The target was a bacterial ribulose phosphate epimerase, with the sequence: MCEVCPTVTAFDIGEYNRQMRVNTSFAKRIHVDLMDGVFAPSKSPNLCDIWLPQIAISDIHLMYQKPHDYLEELIRLRPNMVIIHAEADAHHMHFAAELHKEGIKAGLAVLADTSIESVERIMHSFDQILVFSGNLGYQGGSAVDLSLLRKADYVKEHHPEAELAWDGGISDQNAKQLADGGIDVLNTGGYIQKADNPQANYNKIMDLISGSQV

The starting minibinder, 67 residues long, had the sequence: MRKFTPEERKKLLDAIAKKLKKYTKDPDEILDAAEKLPDEEFQVFLKLFRGYGGGLVSDFLKKIAAA

The predicted pose of the binder on its target:
């Protein structure tokens, strides 16, 4: 069963608060984009200023170059999941193991130009594999590259227990194709947040994917 | 709704078994319950296992057993 996770992508705490309030009014699972200005060109509020809602679960998409430096702060936030990039300067399996000791799930994001085969040896340590097709550090402004579904096929073949997520370019024009392609989580940003009616667009995608995998 | 072949379900349950010992001391009870689920409930189980915490998985299995 595929689900839609609206995103919070903010460059200051006021915008963070606004987007989170909008998303939690209709969604149960939120994708929180955090950027350090090094791995991604944009910068989100500092981790010490971030809060996670009690009325929803939150997955943190950490676009940080050195995620180990922030492990204690991340654990203190008690997210459902922390997603780090394959391209980050990290000991990926050790990072995942530290999260698991605290009952937190670990995700691995793979940029469009990174081969899925290059991360085979570390995939087993992660609960989610995220196929990135977006504009790194920004909400909206990208198109879906459906050829990246080949990465999802690879993950399903080699790690069928993993959750498959997609980030970037998701709209009513491609959501059903992604769900039919085996994506479990549609991290949807600008299509929802920048809509005249965010809840209507959220419901639109939920309706489109409810008939998938018949 | 996706339907799984018996082979796909077995492959999934074998892979789940390797990870489930991190979340519970009684993985066989959960695996036995999950194996018996109809396709719709198996998909809910799989979604909860993949993306959510072990408490939601246990609550789901208890709800189905009571029904």
């Amino acid at each position: 069963m595929c689900e839609v996770c609206p995103t919070v992508t903010a460059f200051d705490i006021g915008e963070y608060n606004r987007q989170m309030r909008v998303n939690t009014s209709f969604a149960k699972r939120i994708h929180v984009d955090l950027m350090d200005g090094v791995f991604a060109p944009s910068k989100s509020p500092n981790l010490c200023d971030i809060w996670l809602p009690q009325i929803a679960i939150s997955d943190i998409h950490l676009m940080y170059q050195k995620p180990h430096d922030y492990l204690e702060e991340l654990i203190r936030l008690r997210p459902n999941m922390v997603i780090i990039h394959a391209e980050a300067d990290a000991h990926h399996m050790h990072f995942a193991a530290e999260l698991h000791k605290e009952g937190i799930k670990a995700g691995l994001a793979v940029l469009a130009d990174t081969s899925i085969e290059s991360v085979e040896r570390i995939m087993h340590s992660f609960d989610q594999i995220l196929v990135f097709s977006g504009n790194l550090g920004y909400q909206g402004g990208s198109a879906v590259d459906l050829s990246l579904l080949r990465k999802a096929d690879y993950v399903k073949e080699h790690h069928p227990e993993a959750e498959l997520a997609w980030d970037g370019g998701i709209s009513d024009q491609n959501a059903k194709q992604l769900a039919d392609g085996g994506i479990d989580v549609l991290n949807t940003g600008g299509y929802i947040q920048k809509a005249d009616n965010p809840q209507a667009n959220y419901n639109k995608i939920m309706d489109l994917i409810s008939g998938s995998q018949v | 709704m996706r339907k799984f072949t018996p082979e796909e379900r077995k492959k999934l349950l074998d892979a789940i078994a390797k990870k489930l010992k991190k979340y519970t001391k009684d993985p066989d009870e959960i695996l036995d319950a999950a194996e018996k689920l109809p396709d719709e409930e198996f998909q809910v189980f799989l979604k909860l296992f993949r993306g959510y915490g072990g408490g939601l998985v246990s609550d789901f299995l208890k709800k189905i057993a009571a029904a």

All structures and effects on binding were computational predictions, not measurements.

The first candidate combined K11Y and K22R in helix 1 with K47R in helix 3, and was predicted to bind far worse than the starting design. Binder Lys11 had rested against target Pro160 and binder Lys47 against target Met1 and Glu3, while binder Lys22 had only grazed target His100. The candidate could not be placed reliably on the target, and the loss could not be assigned to any one substitution. The starting design remained the template, the best design so far and the basis for the next candidate.

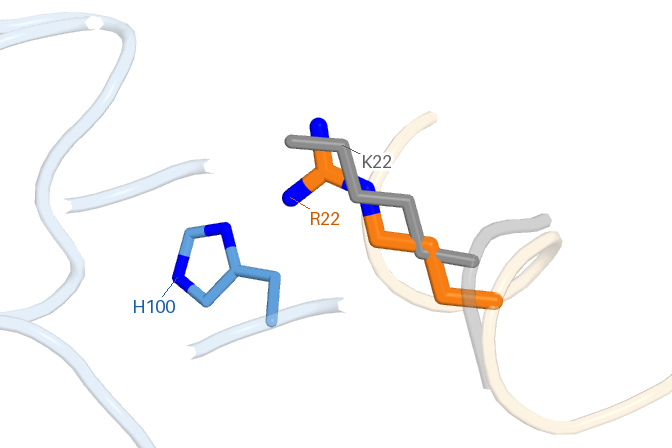
K22R near target His100, overlaid on the template's pose, with the old side chain in gray, the new one in orange and the target in blue. In every panel, a dashed line is a polar contact in that particular model; only those that persist from model to model count as bonds in the text.

M1T and K3N at the N-terminus, together with G53Q in the loop after helix 3, gave a candidate predicted to bind much worse. In the template, binder Met1 formed backbone-to-backbone hydrogen bonds with target Gln213 and Val214. Binder Lys3 lightly touched target Gln213, as binder Gly53 did target Asn80 and Lys105. No dependable binding mode emerged. Glutamine may have crowded the loop, but the terminal substitutions could also have contributed.

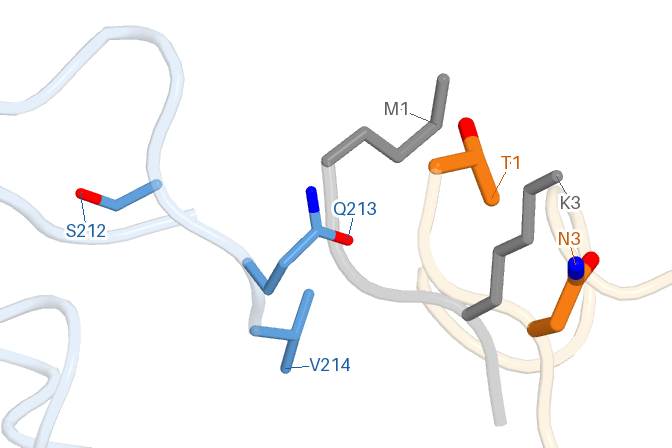
M1T and K3N beside target Ser212, Gln213 and Val214.

A candidate carrying E40A and L48I in helix 3 and G54F in helix 4 was predicted to bind better. None of these positions held a persistent contact with the target, either in the template or in this candidate. Elsewhere, binder Arg50 gained packing against target Glu161 but lost its salt bridge to target Asp184, and binder Gln43 no longer leaned on target Met1. These shifts did not clearly explain the gain or single out a substitution. All three were carried into the new template.

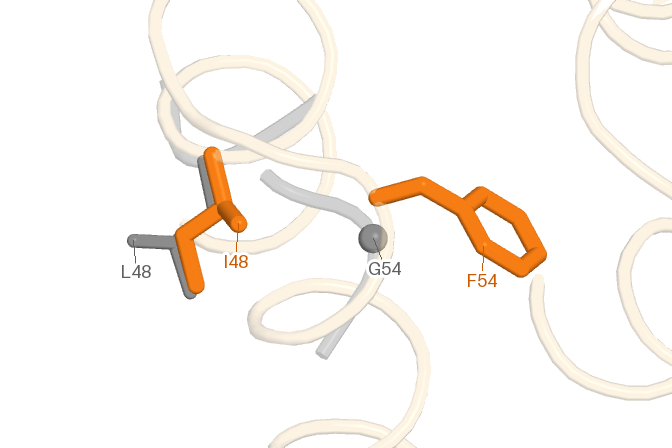
L48I and G54F, with no target residue near enough to be drawn.

With G51H, at the end of helix 3, the design was predicted to bind far worse. The backbone of binder Gly51 had been hydrogen-bonded to target Asn80, whereas the histidine candidate had no well-defined position on the target. Glycine lets a backbone approach another surface closely and adopt angles that other residues disfavor, and an imidazole side chain could have interfered with either.

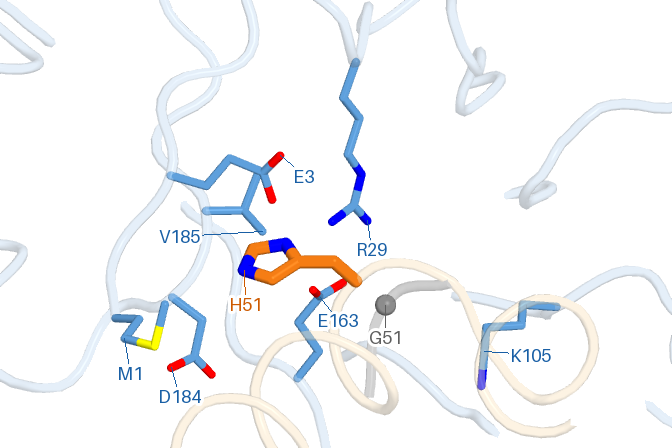
G51H overlaid on the template's pose, among target residues including Arg29, Lys105, Glu163 and Asp184.

R2K, in the N-terminal loop, was predicted to bind about as well as the template. Binder Arg2 had only brushed target Val214, and lysine made similarly faint contact with target Gln213 and Val214. A hydrogen bond from binder Lys11 to the backbone of target Glu157 was lost. This lightly engaged position appeared to accept either long, positive side chain, and the template kept its arginine.

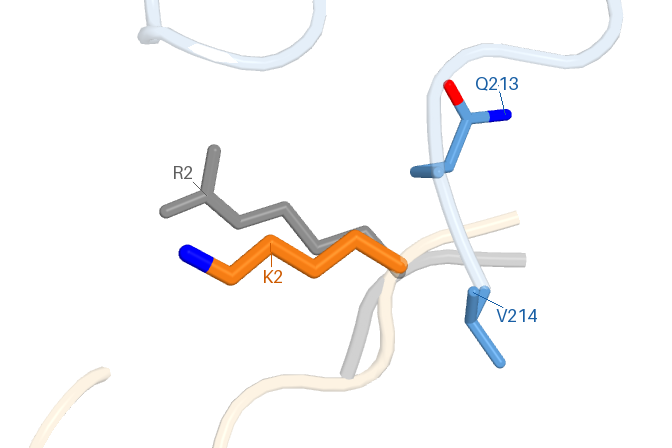
R2K next to target Gln213 and Val214.

The next candidate, with A15S in helix 1, Y52F in the loop after helix 3 and F60Y in helix 4, was predicted to bind much worse. Binder Ala15 had sat against target Glu161, while binder Phe60 had no lasting target contact. Binder Tyr52 had hydrogen-bonded to target Glu3, lain against target Arg29 and Ile57, and bonded through its backbone to target Lys105. The new complex was too uncertain to read. Phenylalanine keeps the ring but lacks the hydroxyl needed to bond to the glutamate, a plausible cost that was not tested alone.

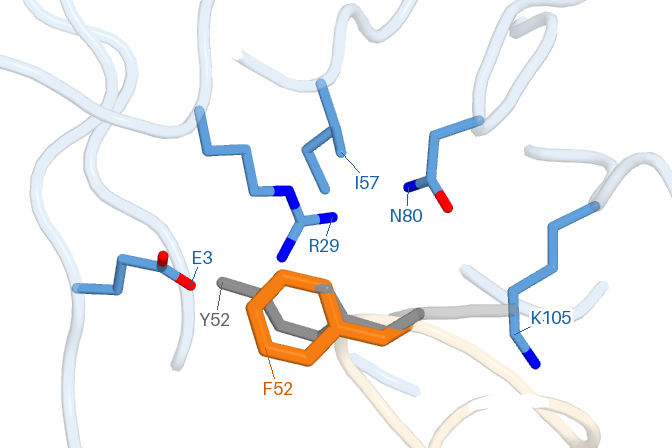
Y52F overlaid on the template's pose, with target Glu3, Arg29, Ile57, Asn80 and Lys105.

Substituting the consecutive positions R50F, G51F and Y52D, where helix 3 runs into the loop, produced a design predicted to bind far worse. Binder Arg50 had hydrogen-bonded to the backbone of target Pro160, Glu161 and Ala162 and stretched along target Glu161 to Glu163. Binder Gly51 and Tyr52 had supplied the bonds to target Asn80, Glu3 and Lys105. No credible pose was obtained. Each change was a possible cause, since phenylalanine cannot donate arginine's hydrogen bonds, a ring needs much more room than glycine, and aspartate would bring a negative charge near target Glu3.

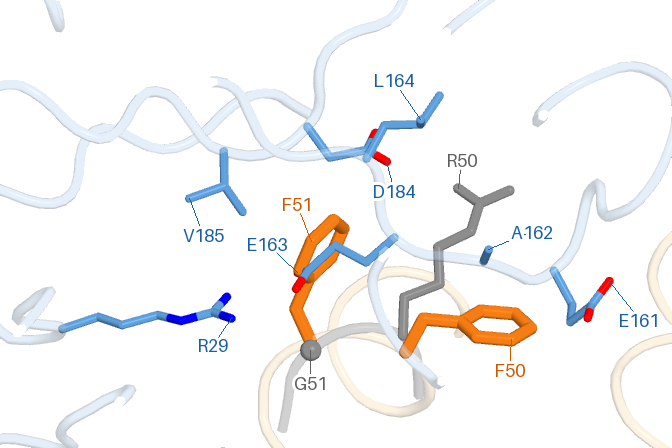
R50F and G51F overlaid on the template's pose, with target residues including Arg29, Glu161, Ala162, Glu163 and Asp184.

The single substitution K22N, in helix 1, gave a candidate predicted to bind better. In the template, binder Lys22 made glancing contact with target His124 and Ser125; asparagine instead just reached target His100. Binder Arg50 also lost its hydrogen bond to the backbone of target Ala162. A shorter, neutral side chain may have suited this edge of the interface, although the contacts offered no clear reason. This candidate became the template.

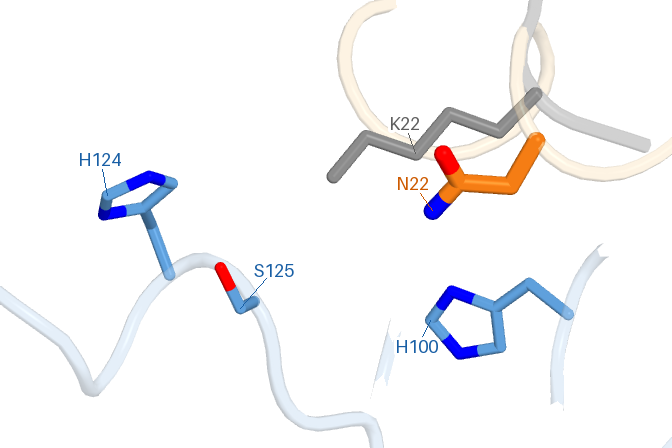
K22N with target His100, His124 and Ser125.

K47N and R50F in helix 3 were combined with Y52H in the following loop, and the result was predicted to bind much worse. Binder Lys47 had been only loosely associated with target Met1 and Glu3. Binder Arg50, by contrast, had engaged the target's Pro160 to Glu163 loop, and binder Tyr52 had contacted target Glu3, Arg29, Ile57 and Lys105. The candidate's placement was unresolved. Loss of the well-connected arginine and tyrosine seemed the likelier explanation, though the effects could not be separated.

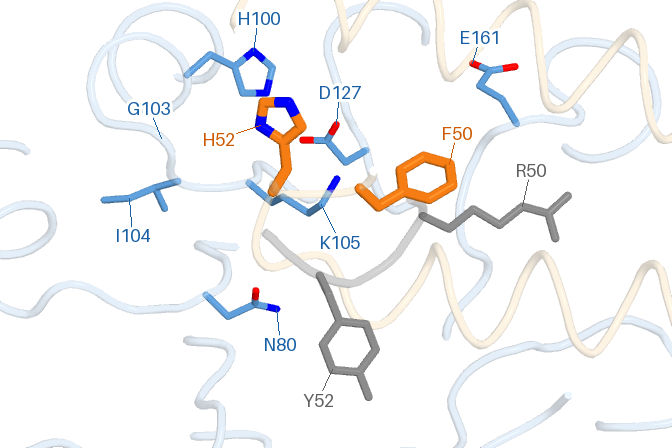
Y52H and R50F overlaid on the template's pose, with target residues including Asn80, Lys105, Asp127 and Glu161.

Y23K, in helix 1, was predicted to bind far worse. Binder Tyr23 had packed against target His100 and hydrogen-bonded to target Asp127. Lysine might in principle pair with that aspartate, but no trustworthy arrangement was found. This suggested that a flexible, charged chain could not replace the shape and packing of the aromatic ring.

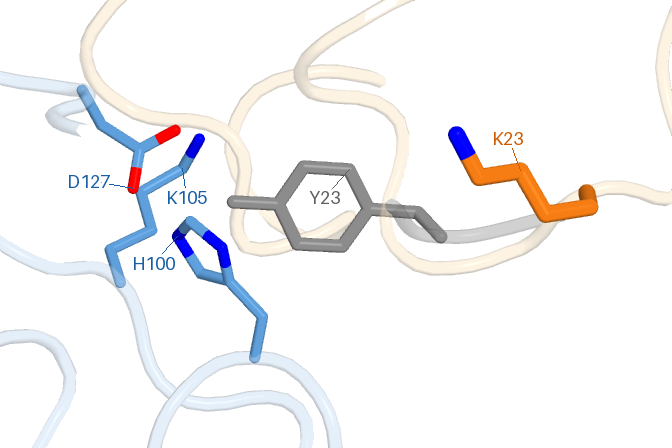
Y23K overlaid on the template's pose, near target His100, Lys105 and Asp127.

After the charge reversal D14K in helix 1, the design was predicted to bind better. Neither aspartate nor lysine kept up a contact with the target, but the surrounding interface shifted. Binder Lys19 gained a hydrogen bond to the backbone of target His124, binder Lys47 settled against target Glu3, and the backbone of binder Arg50 bonded to target Lys105. Hydrogen bonds from binder Lys11 to the target Glu157 backbone and from binder Tyr23 to target Asp127 were lost, as was the packing of binder Tyr52 against target Arg29. The benefit was presumably indirect, perhaps because a more positive helix complemented target Glu157 and Glu161. D14K was added to the template.

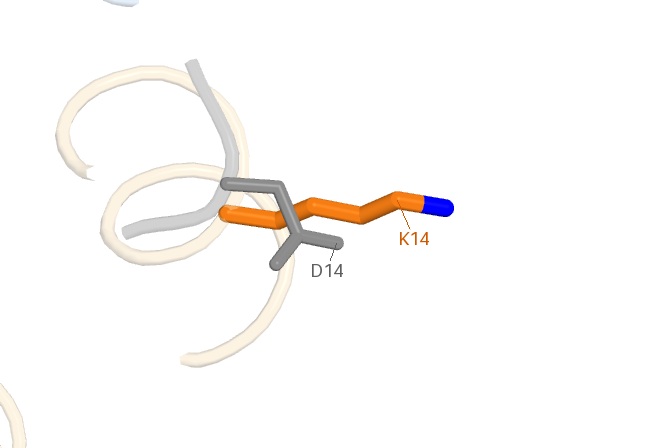
D14K, with no target residue close enough to be shown.

The candidate bearing G51N, at the end of helix 3, was predicted to bind much worse. In this template the backbone of binder Gly51 hydrogen-bonded to target Arg29 and Asn80, and with asparagine the binder could no longer be positioned with confidence. Together with G51H, this implied that even a modest polar side chain was incompatible with the close approach or backbone shape required here.

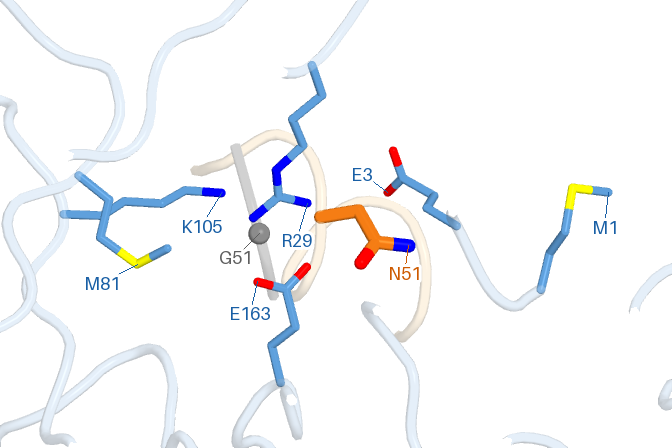
G51N surrounded by target Met1, Glu3, Arg29, Met81, Lys105 and Glu163.

Introducing G53E into the loop between helices 3 and 4 yielded a design predicted to bind far worse. The backbone of binder Gly53 had formed a hydrogen bond with target Asn80, and the candidate gave no reliable contacts for comparison. Any attraction to nearby target Lys105 evidently did not compensate. A need for glycine's small size or flexibility would fit both this result and the earlier combination containing G53Q.

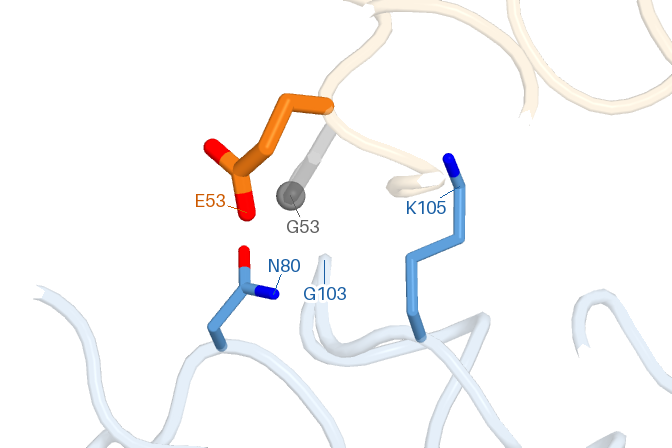
G53E overlaid on the template's pose, beside target Asn80, Gly103 and Lys105.

With L12F in helix 1, Y52S in the loop and V57D in helix 4, the binder was predicted to bind much worse. Binder Leu12 had rested on target Pro160, and binder Val57 had skimmed target Lys105. Binder Tyr52 had packed against target Ile57 and bonded to target Glu3 and Lys105. No convincing complex was modelled. Serine has neither tyrosine's reach nor its ring, but added bulk at position 12 or a new charge at binder position 57 could equally have mattered.

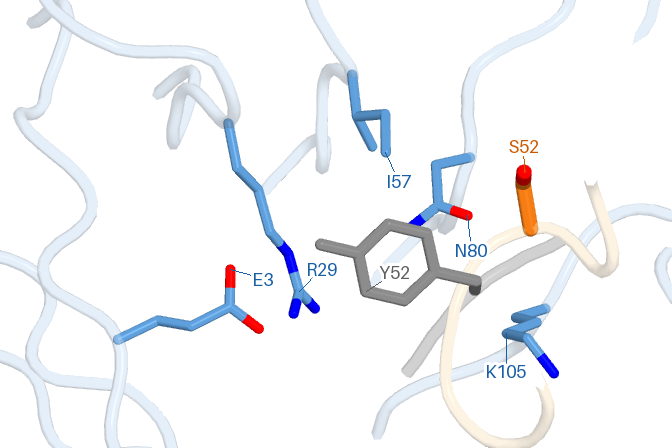
Y52S with target Glu3, Arg29, Ile57, Asn80 and Lys105.

L12W in helix 1, joined by I48E and R50K in helix 3, was predicted to bind far worse. Binder Leu12 had contacted target Pro160, and binder Ile48 had only marginally met target Lys105. Binder Arg50 had bonded to target Lys105 and the Pro160 backbone while lying along target Glu161 to Glu163. The new binding geometry was uncertain. Lysine preserves the charge but not the flat, hydrogen-bonding guanidinium group; its effect could not be distinguished from those of the bulky tryptophan and the charged glutamate.

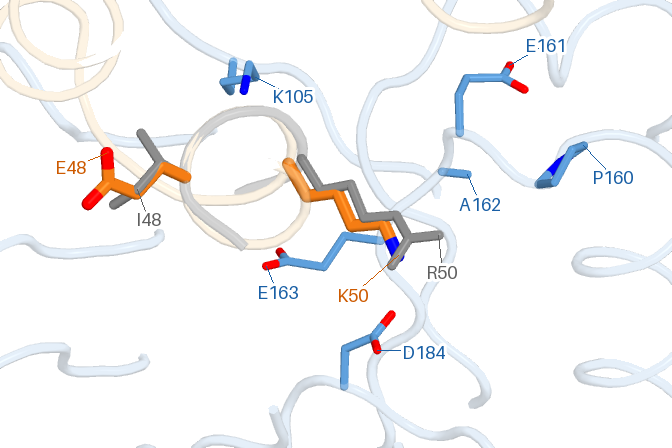
R50K and I48E overlaid on the template's pose, with target Lys105, Pro160 to Glu163 and Asp184.

L12R alone, in helix 1, gave a candidate predicted to bind much worse. Binder Leu12 had offered a nonpolar surface to the ring of target Pro160, and the arginine candidate had no clear docking position. A preference for a compact hydrophobic side chain would account for this and was consistent with the combinations containing L12F and L12W. The template was unchanged.

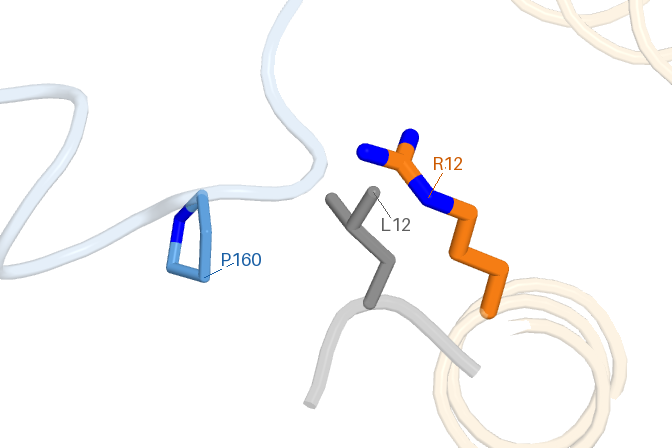
L12R next to target Pro160.

The best design overall carried D14K, K22N, E40A, L48I and G54F, and was predicted to bind far better than the starting design, with a confidently modelled interface. Its sequence was: MRKFTPEERKKLLKAIAKKLKNYTKDPDEILDAAEKLPDAEFQVFLKIFRGYGFGLVSDFLKKIAAA

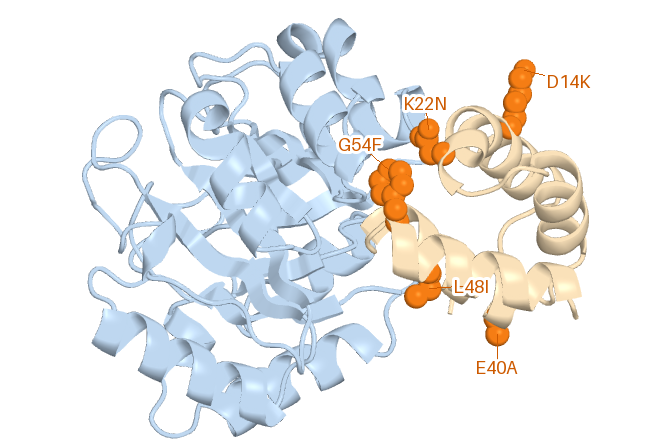
The whole final complex, with the target in pale blue, the binder in pale orange and side chains that differ from the start as orange spheres.

Taken together, the predictions favored an interface built around binder residues 49 to 54, whose backbone hydrogen-bonded to target Arg29, Asn80, Gly103 and Lys105. Within this segment they favored arginine at 50 to follow the target's Pro160 to Glu163 loop, glycine at 51 and 53, and tyrosine at 52 to reach target Glu3 and Ile57. The glycines were supported by single substitutions, whereas Arg50 and Tyr52 were replaced only in combinations. Binder Phe54, though not steadily engaged when introduced, lay against target His100, Gly103, Ile104 and Lys105 in the final model, suggesting that an aromatic ring suited that site.

On helix 1, the favored binder presented Leu12 and the small Ala15 to target Pro160 and retained the aromatic Tyr23. Binder Lys11, Lys19 and, on helix 3, Lys47 formed salt bridges with target Glu157, Glu161 and Glu3, respectively. Lysine at binder position 14 and asparagine at 22 improved predicted binding with little or no direct contact, and position 2 accepted arginine or lysine. The predictions argued against adding side chains at 51 or 53, placing large or charged residues at 12, exchanging Tyr23 for lysine, and making combinations that removed Arg50 or Tyr52.